# Redesigning a minibinder for a TusA family sulfurtransferase

The target is a sulfurtransferase TusA family protein from Cyanobacteriota.

Target sequence: MPNPDLDLRGVPCPLSFVRAKLYLEQVPTGTQTVLWVDLGEPVEQVPHSLRTDGYGVAVTPAVDYGVLTVQKS

Starting binder sequence: SNEEKKKKIKELVEILLEEIEKVIEKQGGKFDIEKVAKIVNRKIDKIFKNVSKMSDAEIVNALLKIIKKVLAQ

The predicted pose of the binder on its target:
Amino acid sequence: MPNPDLDLRGVPCPLSFVRAKLYLEQVPTGTQTVLWVDLGEPVEQVPHSLRTDGYGVAVTPAVDYGVLTVQKS
Amino acid sequence: SNEEKKKKIKELVEILLEEIEKVIEKQGGKFDIEKVAKIVNRKIDKIFKNVSKMSDAEIVNALLKIIKKVLAQ
């Protein structure tokens, strides 16, 4: 199975999008980052939080979690 | 209500500062969480004049900007 750059399964909001944002602050501009999040609130709220801060986010469902591909421009 | 929103904002500050402390400590730095929390809490009153219509994600983004300014000093 592929590994994410940051696995946030089991992490509820707001902690899920807090951790996502802090991780992305440290990645180089111009890279893609793959996150895994729980379905339900995190798969809706983490992309919203990141898009609000200007990240590009593509959401792809897996069987029982969400895959977020985040572009830092 | 406004009181419930203020309580949530203080919880978000605690979550953010605890996660930031972990990042700084992993990098070998030091972080006076109590001192930073006092400064951030004084600035929250200015932000909260407009907070009643902000989502949790927008509040986290605004708080993170304040914390970064405090840490840059």

Each effect described here is judged from a modelled interface, so structures and outcomes alike are computed rather than measured.

## E19->D + D56->E

What happens when one acidic side chain shortens and another lengthens? Predicted binding is greatly reduced relative to the parent, the best design so far, and no reliable complex emerges. In the parent, E19 on helix 1 lies against target L15, V18 and R19, forming a salt bridge with the arginine. Aspartate keeps the charge but may lack the reach. Binder D56, on helix 3, only grazes target F17.

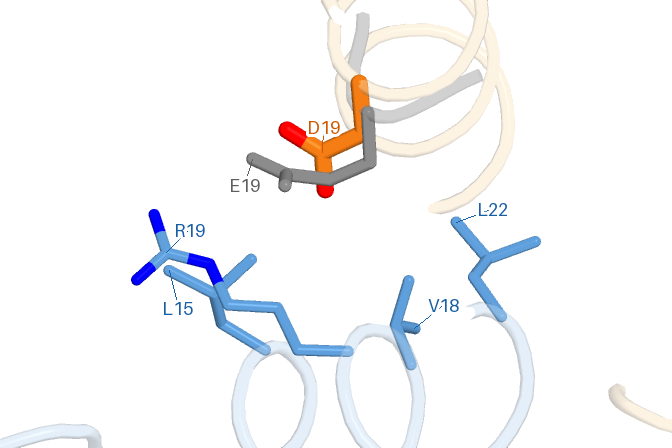
E19->D overlaid on the parent's pose, with the old side chain gray, the new one orange and target L15, V18, R19 and L22 blue. The close-ups each come from a single predicted structure, whose polar contacts are dashed; the discussion ignores those that don't recur across predictions.

## E19->Y + D56->E + L64->I

How does a design with an aromatic ring at position 19 fare? It is predicted to diminish binding sharply, leaving the binder's placement uncertain. Tyrosine cannot form the salt bridge to target R19. Isoleucine also reshapes position 64, where the parent's helix 3 brushes target K21, L22 and E25.

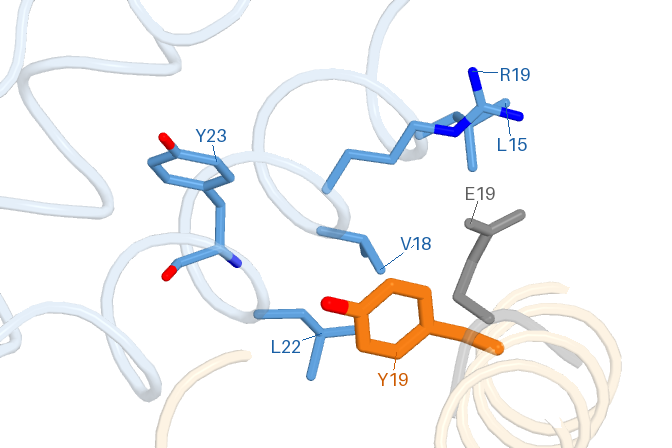
E19->Y overlaid on the parent's pose, near target L15, V18, R19 and Y23.

## E19->D + I20->F + V23->Y

What if helix 1 takes two rings and a shorter acid? Predicted binding is greatly reduced, with no dependable pose. The parent's I20 rests on target L22, and its V23 skims target Q26. Rings could crowd that stretch, while aspartate may weaken the salt bridge.

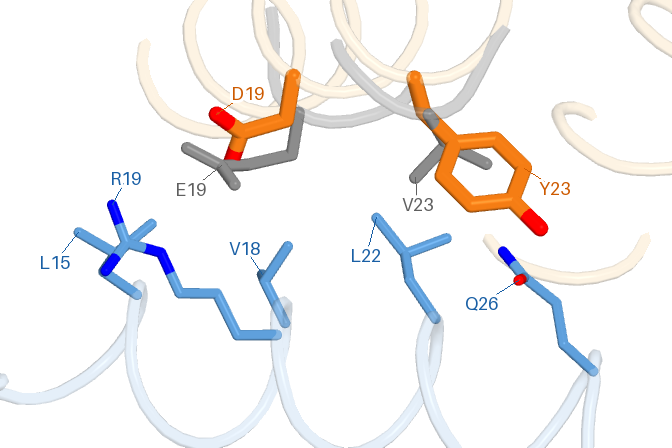
E19->D + V23->Y overlaid on the parent's pose, near target R19, L22 and Q26.

## L12->P + L64->A + K68->E

What comes of combining a proline, a truncation and a charge reversal? They are predicted to diminish binding severely, and the complex is unresolved. Proline may distort helix 1 where binder L12 meets target P14. On helix 3, the parent's K68 forms a salt bridge with target E25, which a glutamate would probably repel.

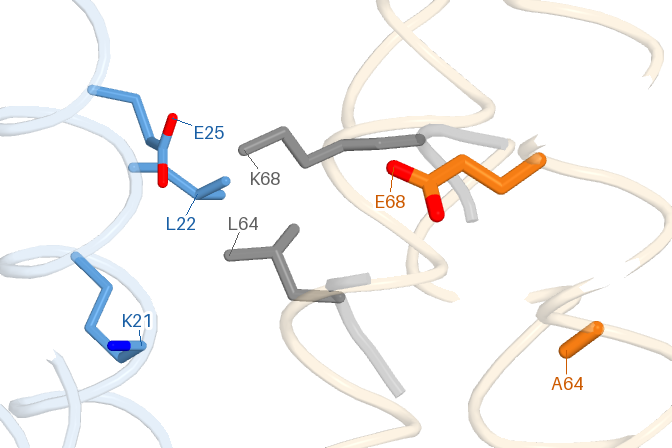
L64->A + K68->E overlaid on the parent's pose, near target K21, L22 and E25.

## L12->N + I15->F + L16->K

How does a more polar helix 1 perform? Predicted binding is sharply reduced, with no clear placement. The parent's L12 covers target P14, while its I15 and L16 cover target V18. Asparagine and lysine are costly to bury against such nonpolar residues, a plausible explanation, though phenylalanine's bulk may contribute.

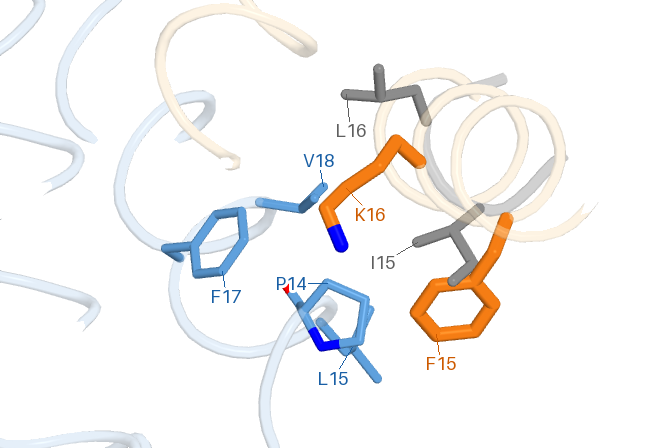
I15->F + L16->K overlaid on the parent's pose, near target P14, L15, F17 and V18.

## L12->V + V23->T + V60->E

What if an acid enters helix 3 alongside two milder substitutions? Predicted binding is greatly reduced, and no trustworthy pose remains. The parent's V60 nestles against target F17, V18 and K21. Despite that lysine, burying a charge beside the two hydrophobic residues is the likeliest problem.

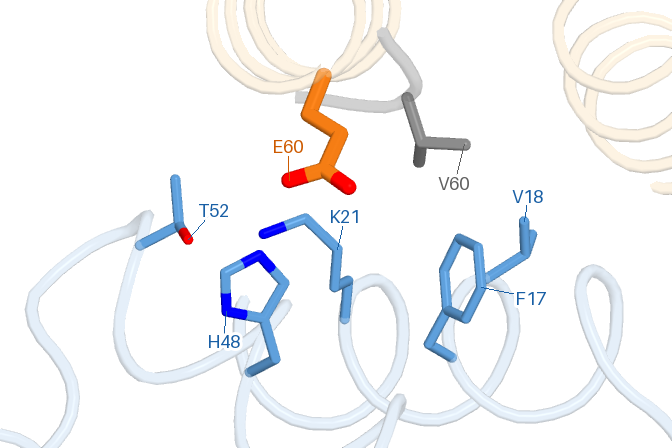
V60->E overlaid on the parent's pose, near target F17, V18 and K21.

## L12->F + E19->R + K68->W

What do three larger side chains do? They are predicted to diminish binding strongly, leaving the docking uncertain. The binder gives up the partners of both target R19 and target E25, and its new arginine may repel the former.

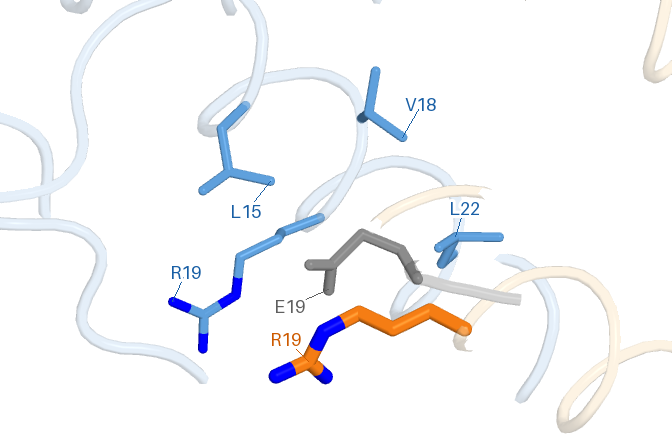
E19->R beside target L15, V18, R19 and L22.

## Q27->H + A57->Y + K68->N

What if position 57 grows and position 68 turns neutral? Predicted binding is reduced. Binder Y57 sits on target S49 as alanine did, and binder H27 keeps a faint contact with target Q26. The salt bridge to target E25 disappears, however, and binder I15 comes off target V18. These uncompensated losses probably explain the decline.

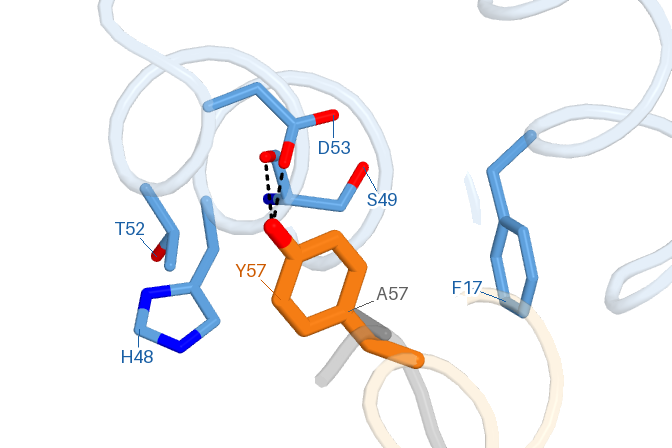
A57->Y beside target F17, H48, S49, T52 and D53.

## D56->E + E58->Q + L64->V

How much do conservative substitutions on helix 3 matter? Here predicted binding is greatly reduced, with no reliable complex. In the parent these residues make only glancing contacts: position 56 with target F17, 58 with target T52, and 64 with target K21, L22 and E25. Those contacts do not explain so large a loss.

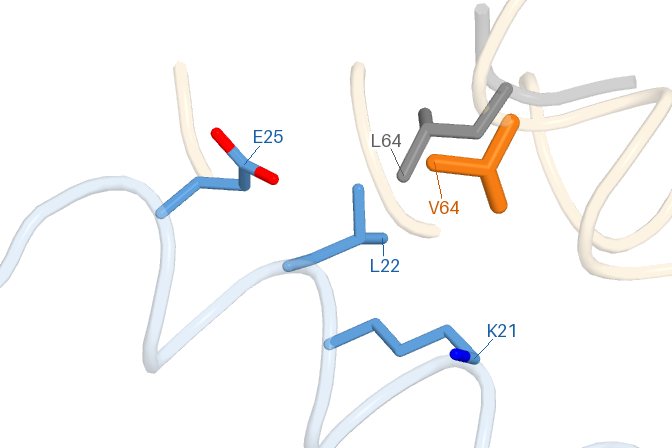
L64->V beside target K21, L22 and E25.

## D32->P + I44->V + A57->K

What follows from substitutions in a loop, helix 2 and helix 3? The design is predicted to diminish binding greatly and cannot be placed with confidence. Of the original residues, only A57 steadily touches the target, at S49. Lysine may fit poorly there, or the other substitutions may disturb the binder's fold.

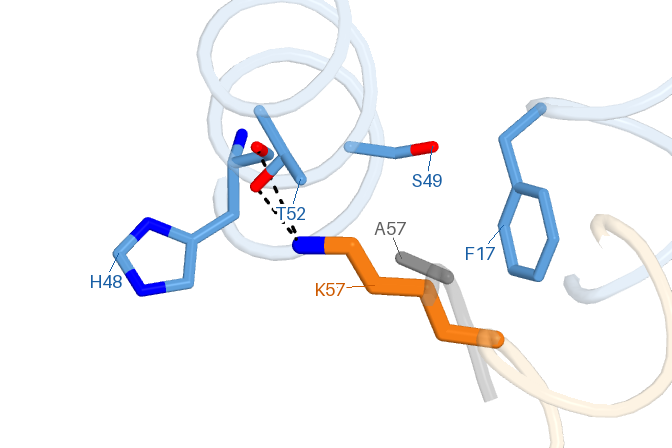
A57->K beside target F17, H48, S49 and T52.

## L12->F + I15->Y + E19->I

What if helix 1 gains rings and trades an acid for a hydrocarbon? Predicted binding is severely reduced, with no settled pose. Isoleucine cannot pair with target R19, and the rings may be too bulky over target P14 and V18.

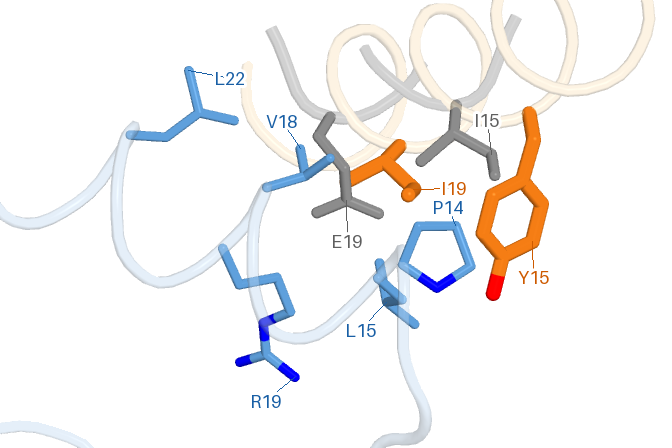
E19->I + I15->Y beside target P14, L15, V18 and R19.

## E19->L + D56->M

How does the binder fare with two acids made hydrophobic? Predicted binding is greatly reduced, and the arrangement is uncertain. Leucine could in principle cover target L15 and V18, but it offers target R19 no charge. Methionine near target F17 may share responsibility.

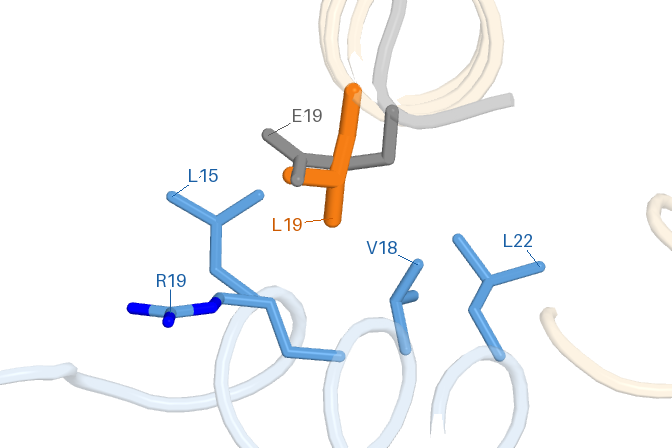
E19->L beside target L15, V18, R19 and L22.

## K8->R + I15->M + A57->V

What if three side chains change shape but keep their chemical character? This is predicted to boost binding, and the design becomes the parent. Where alanine rested on target S49, binder V57 also reaches target F17 and H48. Position 15 shifts from target V18 to P14 and L15. Binder R8 grazes target P14, and binder Q27 gains a hydrogen bond to target Q26. Valine plausibly fills space that alanine left empty, though no substitution can be credited alone.

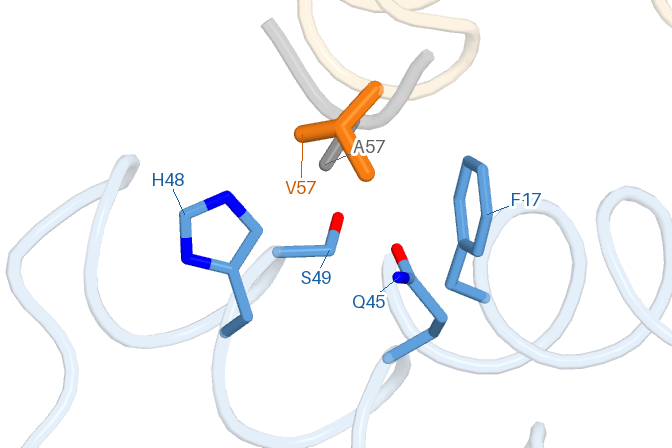
A57->V beside target F17, Q45, H48 and S49.

## E19->K + Q27->E + L64->E

How does the new parent respond to rearranged charges? Predicted binding is sharply reduced, with no credible pose. Lysine would face the like charge of target R19. The glutamates alter the hydrogen-bond partner of target Q26 and put a charge near nonpolar target L22, which may add to the cost.

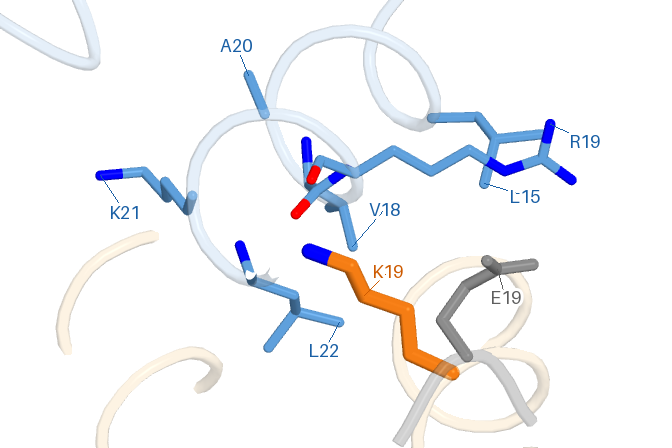
E19->K overlaid on the parent's pose, near target L15, V18, R19 and L22.

## E19->Q + I39->M + V57->E

What if position 19 loses its charge and position 57 gains one? Predicted binding is reduced. Binder Q19 still lies against target L15, V18 and R19, but without the salt bridge. Binder E57 forms hydrogen bonds to target H48 and S49, while binder M39, on helix 2, stays off the interface. The lost ion pair, or a charge against target F17, may outweigh the new bonds.

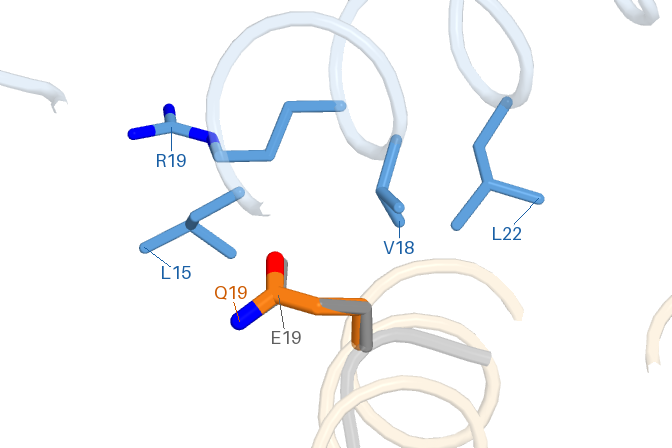
E19->Q beside target L15, V18, R19 and L22.

## L12->W + M15->E

What do a large ring and an acid do one helical turn apart? They are predicted to diminish binding greatly. Binder W12 still meets target P14, but binder E15 loses methionine's packing and only skims target L15. Binder E19 also slips off target V18. This patch appears to prefer a nonpolar partner, although tryptophan could also be displacing the helix.

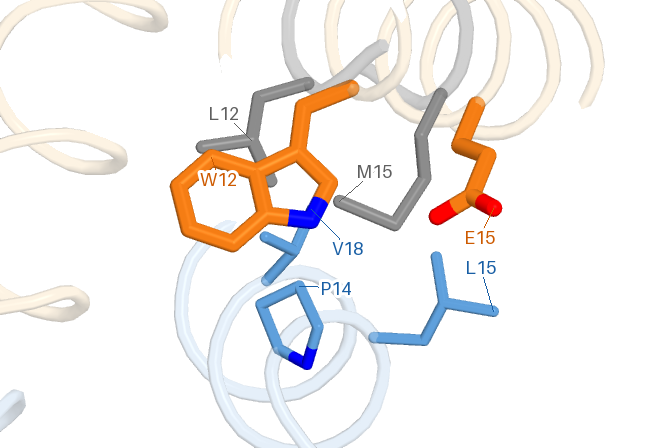
M15->E + L12->W beside target P14, L15 and V18.

## E25->K + F31->M

What about a charge reversal on the binder's helix 1 and a more flexible side chain in its loop? Predicted binding is improved, and both substitutions are carried forward. Neither position steadily touches the target before or after, so contacts do not explain the gain. An effect on the binder's own fold is possible.

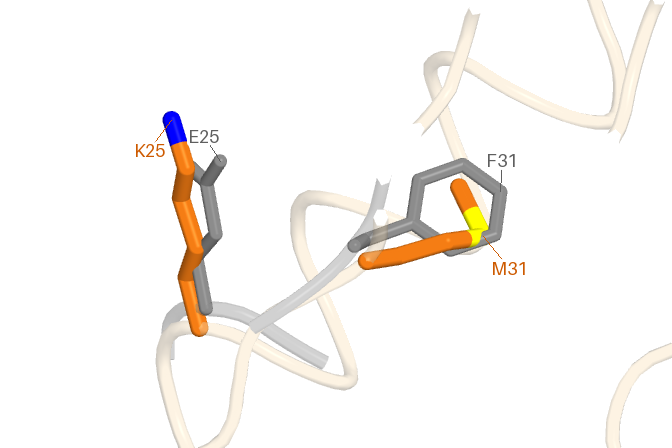
The binder's E25->K + F31->M, with no target residue close enough to draw.

## K7->E + M54->K + N61->D

What happens when helix 1, a loop and helix 3 each change charge? The combination is predicted to boost binding and is kept. Binder N61's hydrogen bond to target K21 becomes a salt bridge from D61, which also rests on target F17. That pairing may outweigh the nearby like charge of target D53, though it is not tested alone. Binder positions 7 and 54 make no steady contact.

Packing shifts elsewhere too. Binder V23, D56 and V57 gain contacts with target L22, P14 and C13, respectively, while binder L12 and M15 leave target P14.

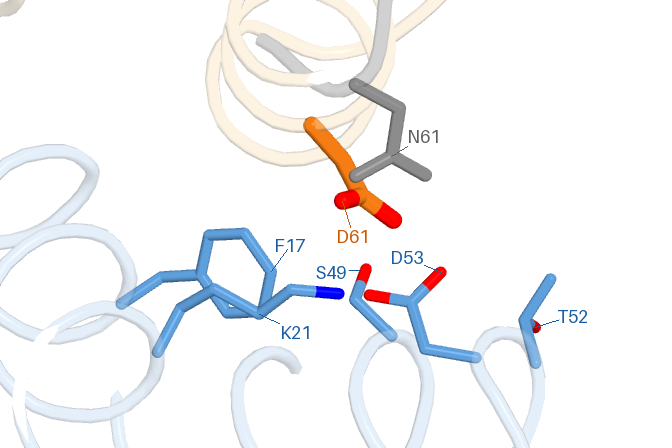
N61->D beside target F17, K21, S49, T52 and D53.

## The final design and what the target wants

This last design is the best overall, with predicted binding greatly improved over the start. It carries K7->E + K8->R + I15->M + E25->K + F31->M + M54->K + A57->V + N61->D.

Final binder sequence: SNEEKKERIKELVEMLLEEIEKVIKKQGGKMDIEKVAKIVNRKIDKIFKNVSKKSDVEIVDALLKIIKKVLAQ

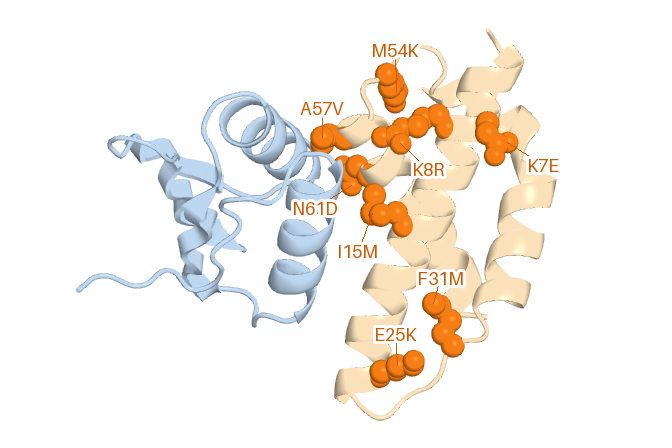
The final complex, with the target pale blue, the binder pale orange and side chains that differ from the start as orange spheres.

The predictions favor a center of moderately sized nonpolar side chains. On helix 1, binder M15 and L16 cover the patch at target L15 and V18, while binder I20 and V23 cover target L22. On helix 3, binder V57 and V60 lie against target P14 and F17, and binder L64 against target K21 and L22.

Around that center, they favor complementary polar partners: glutamate at 19 for target R19, aspartate at 61 for target K21, lysines at 65 and 68 for target D53 and E25, and glutamine at 27 for target Q26.

Every design that replaces binder E19 or K68 has reduced predicted binding, as do those with charges at binder positions 15, 16, 57, 60 or 64, or aromatic rings on the contact face of helix 1. Because the substitutions always come in groups, these are patterns to avoid rather than verdicts on single residues.